The target is a two-component response regulator from the Rhizobium/Agrobacterium group. The site of interest is a helical surface bearing both nonpolar and acidic side chains, together with the loops beside it.

Target sequence: MNVLVLEDDVLLAMDVEDYLIEQGHQVVGPFARIPQALAAIREGRIDGAILDLNLNGELSFPVIEALQERGIPLIVCSGYAELPELKATLAGLPLIAKPWNPQKMSMLMDEHFPALPERRAASN

Starting nanobody (VHH): QLQLVESGGGLVQAGGSLRLSCTASGSARSMGWFRQGPGKEREFVAVILYGSGVIYYVDSVKGRFTISRDNAKNTLYLQMNSLKSEDTAVYYCAAKSRDSFGEFYWGKGTRVTVSS

Here is the predicted structure of the unmutated complex.
């Protein structure tokens, strides 16, 4: 699966990339800045996205909106301190609190990112 | 367990150049350089991401520092040009290995002192 990553914290970007590769995904990015992520969305095939909400004070809503317009599933990484003013805008989006862990990320990806996009060969 | 050994630090005059090396004891995923100046917290300097090969630099070193990697030698380099007094720090090599989420392997560091 081609997963776009938008994260300006280099240690977190290294962790997310490493995790995705270990799970058998291909990483688009990681990007530290919004314009680069937007360009990749316009030019590439993106199957899902993992986004930091706050990129050194710049909020990633333009990227969120671009992904939603294309029906691309996304997960937002957030510090809890950001929530009061943003609750309505973030409502209904899959959120993961920082610092995230592999188990929680795996659960959110299984729930929101289809493997093919959305079908397995067999269902339960 | 991945071990990292830095070398190439020293005393240099402002405007001068140094090249740091970091040799890993085995295959590493993403690798990078961090530094800790006097009385400061450790900060990111440069990294090469494993999967994408993307390179990041902190803004203060862009155009002056170049990170590179020789995978055959398990060695990471940092070419530091146009050095300034604010570049004075202990420089640490950092790396991830397979299945090391949230954890980084760190070298012991190599000291760089930039005198005016």
């Amino acid at each position: 699966m081609n997963v776009l990553v938008l994260e300006d914290d280099v240690l977190l970007a290294m962790d997310v990339e490493d995790y995705l590769i270990e799970q058998g995904h291909q990483v688009v990015g990681p990007f530290a800045r919004i314009p680069q992520a937007l360009a990749a969305i316009r030019e590439g095939r993106i199957d899902g996205a993992i986004l930091d909400l706050n990129l050194n004070g710049e909020l990633s809503f333009p990227v969120i909106e671009a992904l939603q317009e294309r029906g691309i599933p996304l997960i937002v990484c957030s510090g809890y301190a950001e929530l009061p003013e943003l609750k309505a805008t973030l409502a209904g989006l899959p959120l993961i609190a920082k610092p995230w862990n592999p188990q929680k990320m795996s659960m959110l990806m299984d729930e929101h990112f289809p493997a093919l996009p959305e079908r397995r060969a067999a269902s339960n | 367990q991945l071990q990292l050994v830095e070398s190439g630090g020293g005393l240099v005059q402002a405007g001068g150049s140094l090249r740091l090396s970091c040799t890993a004891s085995g295959s590493a995923r993403s690798m990078g350089w961090f530094r800790q100046g006097p009385g400061k917290e450790r900060e990111f300097v440069a990294v090469i991401l494993y999967g994408s090969g993307v390179i990041y630099y902190v803004d203060s070193v862009k155009g002056r520092f170049t990170i590179s990697r020789d995978n055959a030698k398990n060695t990471l380099y940092l070419q530091m040009n146009s050095l300034k007094s604010e570049d004075t720090a202990v420089y640490y090599c950092a790396a991830k290995s397979r299945d090391s989420f949230g954890e980084f392997y760190w070298g012991k560091g190599t000291r760089v002192t930039v005198s005016s």

Numbering runs sequentially along each chain and follows no antibody scheme. All structures and binding effects here are computed, not measured, and may be mistaken.

At the start, binder Phe34, Phe44, Val47, Leu49, Tyr56 and Phe104 cover the target's nonpolar Val10, Leu11 and Met14. Binder Arg29, Lys96 and Arg98 form salt bridges, while CDR2, the second binding loop, hydrogen bonds to target Glu17. Each variant is made from the baseline, the best design so far, and compared with it.

What happens with Y50M/F104P, in CDR2 and CDR3?

Prediction: Binding is reduced in the model. In the baseline, binder Tyr50 makes a backbone hydrogen bond to target Glu17, and Phe104 rests against target Leu11 and Met14. The variant has no reliable pose. Proline may distort CDR3, but either edit could be responsible.

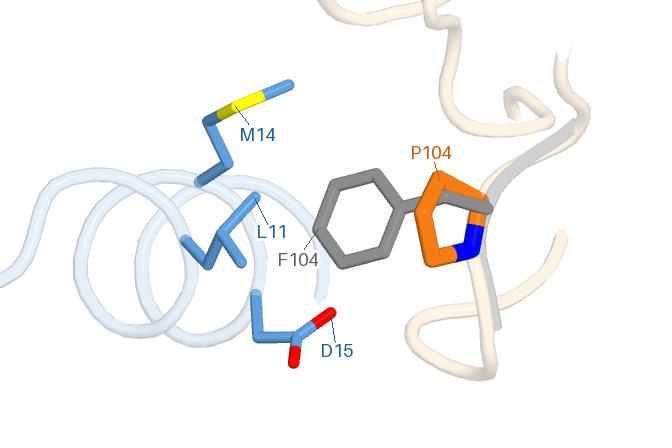
F104P is overlaid on the earlier pose, with the old side chain gray, the new one orange, and target Leu11, Met14 and Asp15 blue. These views use one predicted model apiece and draw its polar contacts as dashes; the text goes by what most predictions agree on, which may be fewer bonds.

How does R29Y/G102Y fare, placing tyrosines in CDR1 and CDR3?

Prediction: The variant is less likely to bind, by the model. Tyrosine cannot reproduce the salt bridge from binder Arg29 to target Glu22, and it may crowd the spot where the Gly102 backbone bonds to target Asp15. No dependable pose emerges to check either idea.

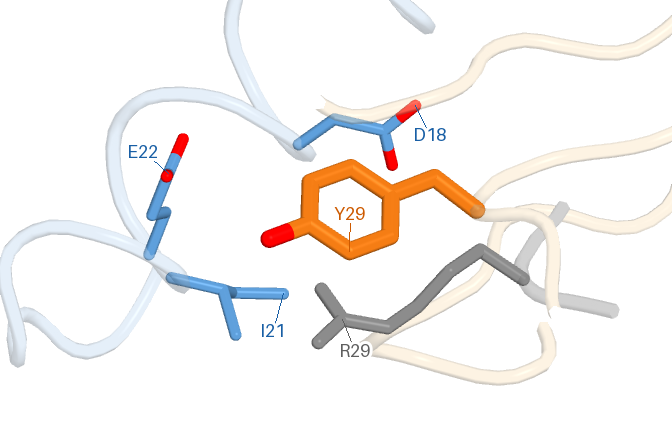
R29Y is shown with target Asp18, Ile21 and Glu22.

What about Y56F/F104L, just past CDR2 and within CDR3?

Prediction: Predicted binding is improved, and both edits enter the baseline. Binder Phe56 keeps the tyrosine's contact with target Val10, while Leu104 retains target Leu11 but loses Met14. Binder Arg98 also loses its salt bridge to target Glu22, and Lys96 its contact with target Asp18. These losses do not explain the gain, though shedding a hydroxyl may suit the nonpolar surroundings.

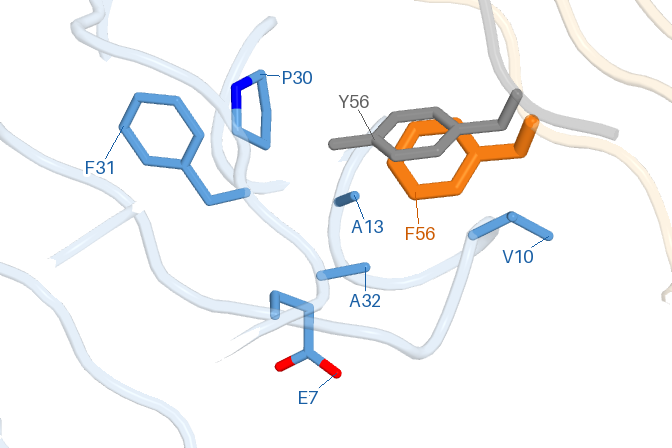
Y56F appears among target Glu7, Val10, Ala13, Pro30, Phe31 and Ala32.

What does a positive charge in CDR2, Y50K, do?

Prediction: It reduces predicted binding. The backbone hydrogen bond from binder Tyr50 to target Glu17 disappears, and lysine only grazes that residue. An opposite charge nearby does not guarantee a salt bridge.

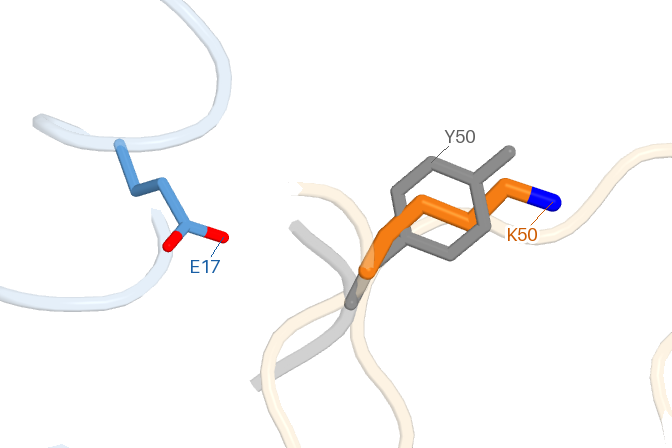
Y50K is drawn beside target Glu17.

And a small, branched side chain there, Y50V?

Prediction: By the model, this variant is less likely to bind. It cannot be placed reliably, so the fate of the bond to target Glu17 is unknown. In this baseline, valine may favor a different loop shape.

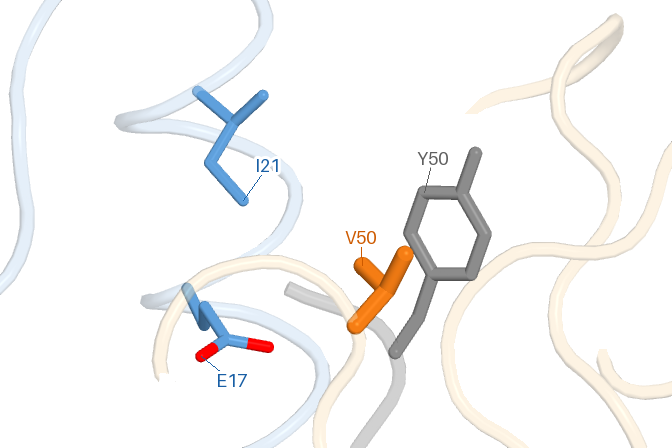
Y50V is shown near target Glu17 and Ile21.

What follows from lengthening an acidic CDR3 side chain with D99E?

Prediction: Predicted binding is essentially unchanged, and the edit is not kept. Neither aspartate nor glutamate makes a lasting contact with the target, which probably explains the indifference.

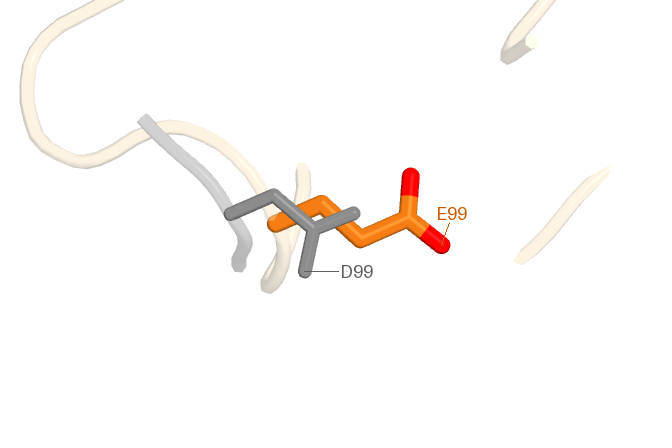
D99E is shown with no target residue close enough to draw.

How does S30L/F101I, in CDR1 and CDR3, turn out?

Prediction: Modelled binding is greatly reduced. Baseline Ser30 lies against target Met14, and Phe101 against target Asp15, Trp100 and Pro102. The variant finds no convincing pose. Leucine may be too bulky, or isoleucine may replace the flat ring poorly.

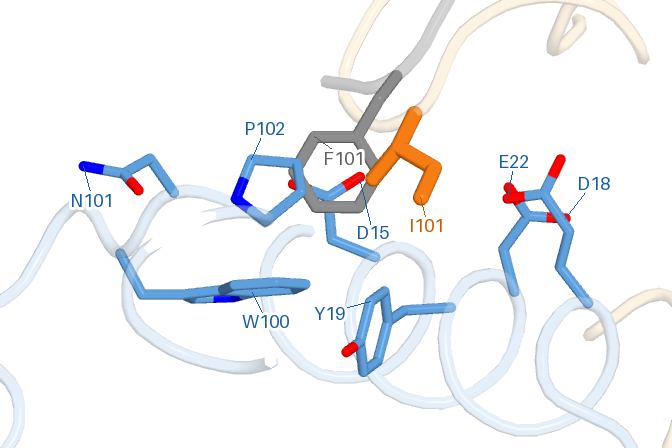
F101I appears with target residues including Asp15, Tyr19, Trp100 and Pro102.

What if CDR1 and CDR2 each gain a ring, through R29H/S52Y?

Prediction: The variant is about as likely to bind, by the model, so the baseline stays. Binder His29 trades the salt bridge with target Glu22 for a hydrogen bond to Asp18 and contact with Ile21. Binder Tyr52 gives up serine's bonds to target Glu17 and lies along Val28, Gly29 and Phe31. Gains and losses, here and elsewhere, appear to cancel.

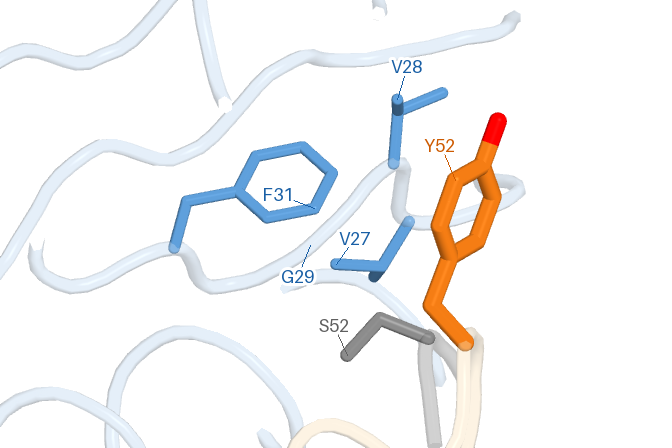
S52Y is shown by target Val27, Val28, Gly29 and Phe31, with the old binder overlaid on the new pose.

What is the effect of L49F, in CDR2?

Prediction: Predicted binding is improved, and Phe49 joins the baseline. The ring keeps leucine's contacts with target Met14, Glu17 and Pro30 and adds Ala13, probably filling the space between helix and loop more fully. Binder Ser30 replaces Ser52 in hydrogen bonding to target Glu17, and binder Arg29 gains a salt bridge to target Asp18.

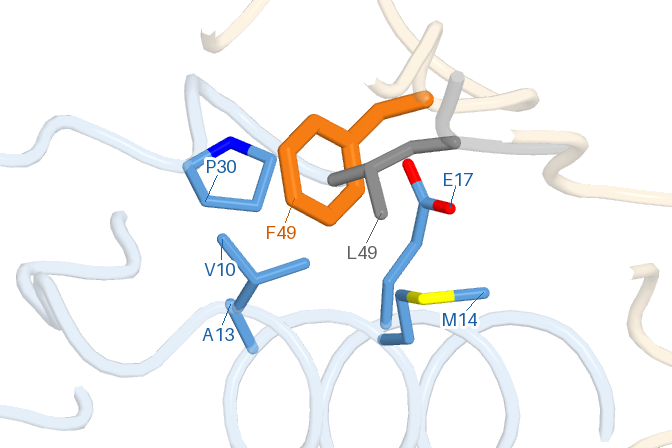
L49F sits among target Val10, Ala13, Met14, Glu17 and Pro30.

How does R29Y behave on its own?

Prediction: The model finds it less likely to bind. Binder Arg29 forms salt bridges with target Asp18 and Glu22. Tyrosine still touches both and hydrogen bonds to Glu22, suggesting that contact alone does not make up for the charge in this baseline.

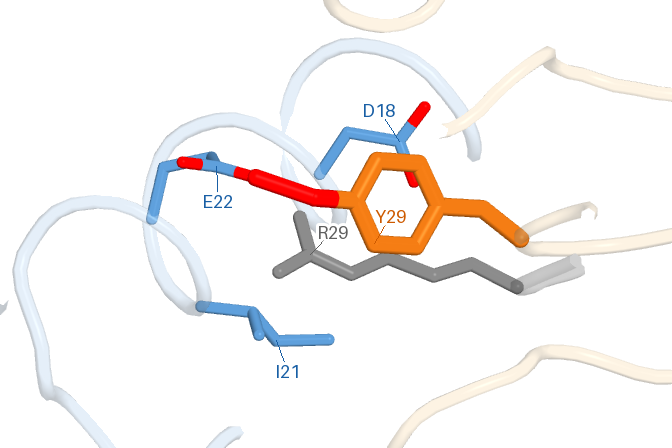
R29Y is drawn alongside target Asp18, Ile21 and Glu22.

What comes of pairing CDR2 and CDR3 edits in Y50V/F101Y?

Prediction: Computed binding is improved, and both edits carry forward. Binder Val50 gives up tyrosine's contacts with target Glu17 and Ile21. The ring at binder position 101 stays on target Tyr19 but shifts from Trp100 and Pro102 to Asp18 and Glu22, where a hydroxyl may be welcome. Binder Phe34, Val54 and Phe56 gain contacts too. Y50V alone lowered predicted binding earlier, but the baseline has since changed, so neither edit can take sole credit.

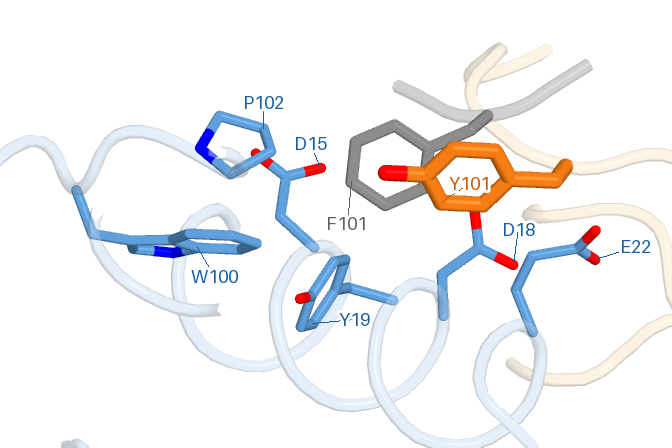
F101Y is shown with target Asp15, Asp18, Tyr19, Glu22, Trp100 and Pro102.

What happens when F56K swaps a ring for a positive charge?

Prediction: Predicted binding is reduced. Binder Phe56 now nestles against target Asp8, Val10, Ala13, Pro30, Phe31 and Ala32. Lysine hydrogen bonds to the Asp8 backbone but otherwise meets only Val10 and Ala32. The new bond apparently fails to repay the lost packing.

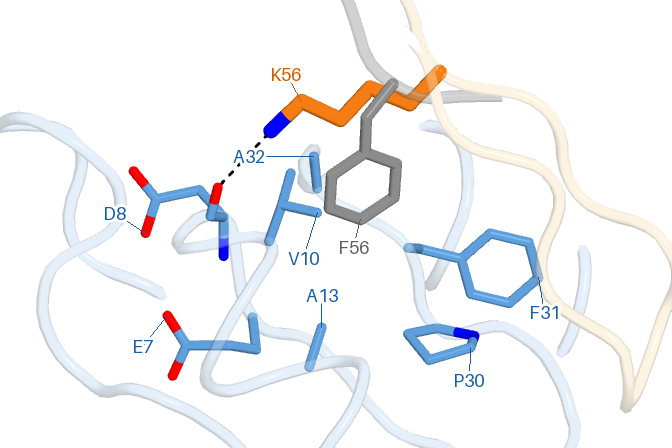
F56K appears with target residues including Asp8, Val10, Phe31 and Ala32.

And the opposite charge plus a CDR3 proline, F56D/G102P?

Prediction: Modelled binding is about the same, and neither edit is kept. Binder Asp56 exchanges the ring's packing for a salt bridge to target Arg33, which may compensate. Binder Pro102, lacking an amide hydrogen, loses glycine's backbone bond to target Asp18. Elsewhere, binder Ser30 bonds to target Glu17 and binder Trp106 reaches target Leu11, so several changes may balance.

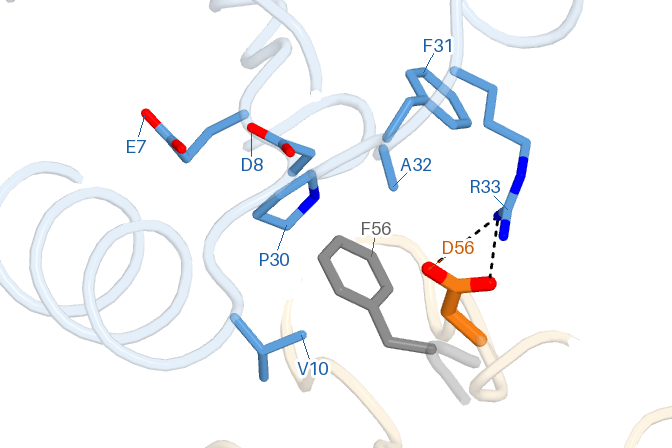
F56D is drawn with target residues including Asp8, Val10 and Arg33.

What does restoring two starting residues, F49L/F56Y, do?

Prediction: The variant is far less likely to bind, by the model. The two binder phenylalanines share target Ala13 and Pro30, and without them no trustworthy pose is found. This agrees with the earlier gain from L49F, although the hydroxyl's share remains unknown.

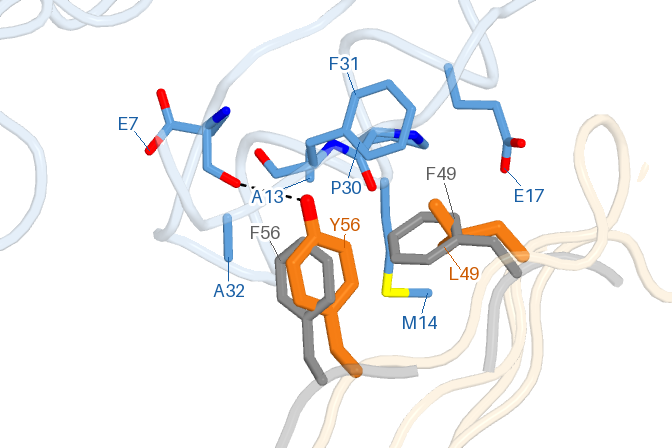
F49L/F56Y is shown with target residues including Ala13, Met14, Pro30 and Phe31.

How do larger side chains at those positions, F49W/F56R, perform?

Prediction: Predicted binding is sharply reduced. Binder Trp49 keeps the phenylalanine's contacts and adds target Val10, while Arg56 hydrogen bonds to the target backbone at Glu7, Asp8, Pro30 and Phe31. However, binder Phe34, Val47 and Val54 lose nonpolar contacts. The added bulk may displace these neighbors, and partly burying a charge may be costly.

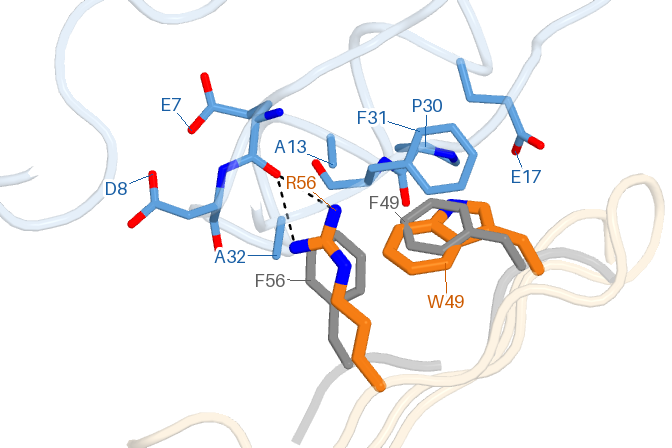
F49W/F56R appears with target residues including Glu7, Asp8, Glu17 and Pro30.

What if two loop serines grow, through S30L/S52T?

Prediction: Binding becomes much less likely, by the model. Binder Leu30 touches target Met14 just as serine does. Binder Thr52, however, loses the hydrogen bond that Ser52 now makes to the backbone of target Gly29, and binder Val54 and Phe56 lose contacts along that loop. Crowding at either position is plausible.

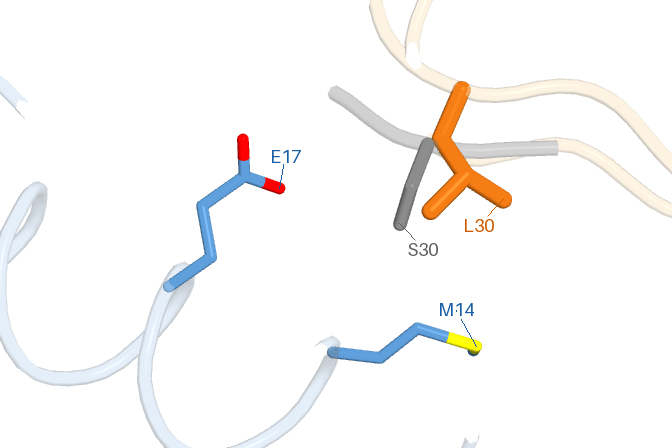
S30L is drawn beside target Met14 and Glu17.

What results from S30W/F49E, a large ring in CDR1 and an acid in CDR2?

Prediction: Computed binding is greatly reduced. Binder Ser30 and Phe49 both lean on target Met14 in the baseline, and the variant has no settled pose. Tryptophan may not fit, while glutamate would bring a charge to a largely nonpolar spot beside target Glu17.

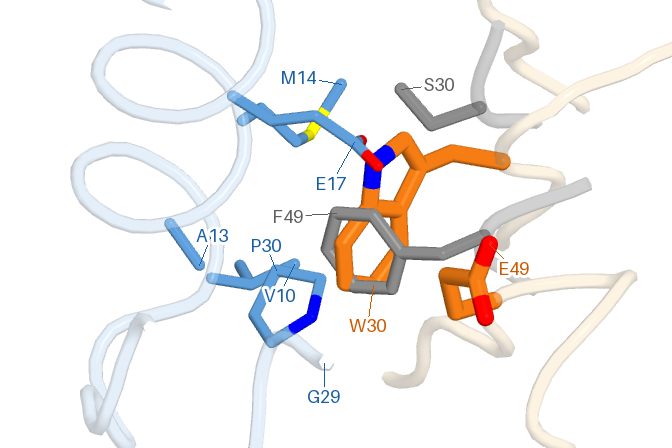
S30W/F49E is shown with target residues including Ala13, Met14, Glu17 and Pro30.

How does CDR3 respond to Y101E/L104V?

Prediction: The model makes this variant far less likely to bind. Binder Tyr101 lies across target Asp18, Tyr19 and Glu22, whereas glutamate holds no stable contact, perhaps repelled by those acids. Binder position 104 only brushes the target before and after, though its edit may also contribute.

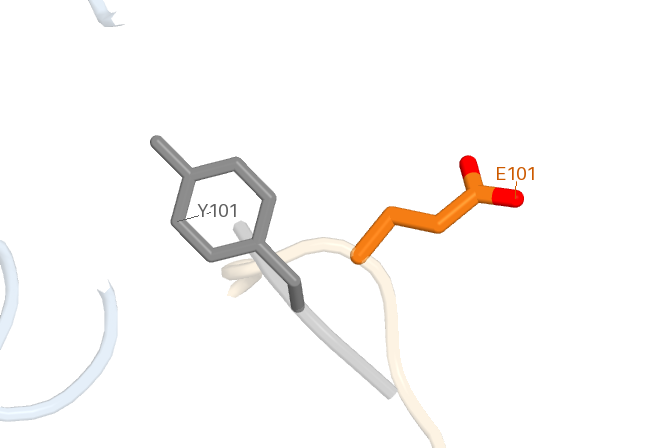
Y101E is shown with the old binder overlaid on the new pose and no target residue near enough to draw.

What about aromatic side chains in CDR2 and CDR3, with V54Y/K96W?

Prediction: Predicted binding is heavily reduced. Binder Val54 touches target Gly29 and Phe31, while Lys96 lies against target Met14 and forms salt bridges with Asp15 and Asp18. The variant cannot be positioned with confidence. Losing those bridges is a likely cost, and either ring could clash.

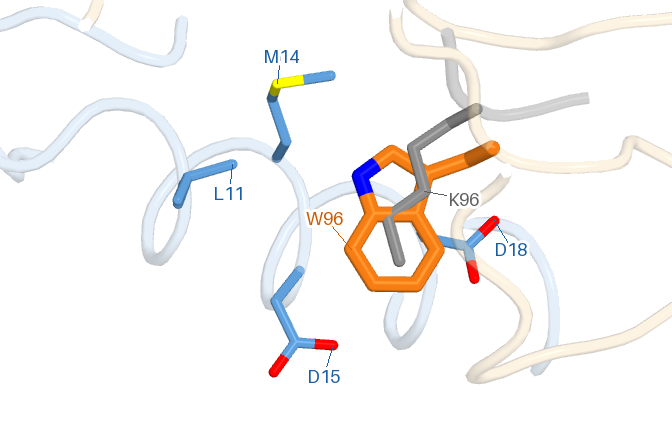
K96W appears with target Leu11, Met14, Asp15 and Asp18.

The best design overall carries L49F/Y50V/Y56F/F101Y/F104L and is far more likely to bind than the start, by the model, with a confidently predicted interface.

Final sequence: QLQLVESGGGLVQAGGSLRLSCTASGSARSMGWFRQGPGKEREFVAVIFVGSGVIFYVDSVKGRFTISRDNAKNTLYLQMNSLKSEDTAVYYCAAKSRDSYGELYWGKGTRVTVSS

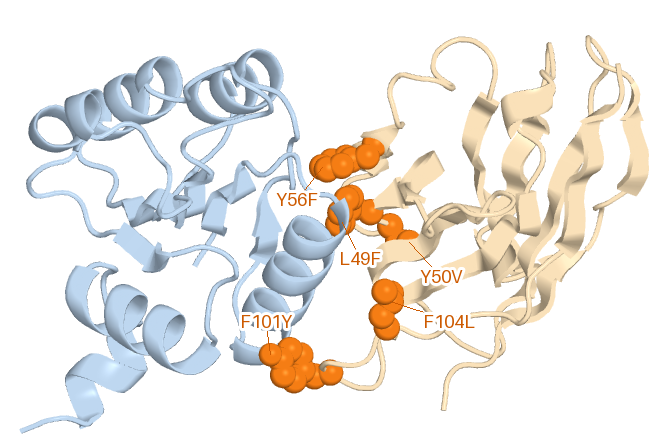
The final complex shows the target in pale blue and the binder in pale orange, with side chains that differ from the start as orange spheres.

Against this target, the predictions favor a nonpolar center with charged and polar partners around it. Binder Phe49 and Phe56 span the target helix at Ala13 and the loop at Pro30, while binder Phe34, Phe44 and Val47 cover target Val10, Leu11 and Met14. Positive side chains at binder positions 29 and 96 meet the target's acids, chiefly Asp15 and Asp18. An aromatic at binder position 101 covers target Asp18, Tyr19 and Glu22. Small binder residues complete the fit: Ser30 against target Met14, Ser52 and Val54 at target Gly29, and Gly102 bonding through its backbone to target Asp18.

The predictions disfavor tyrosine at binder position 29 and lysine at 50 or 56. On the evidence of paired edits only, they also discourage bulk at 30, acids at 49 or 101, tryptophan at 49 with arginine at 56, proline at 104, and tryptophan in place of Lys96. Alternatives such as R29H/S52Y and F56D/G102P find other contacts and are tolerated, but bring no predicted gain.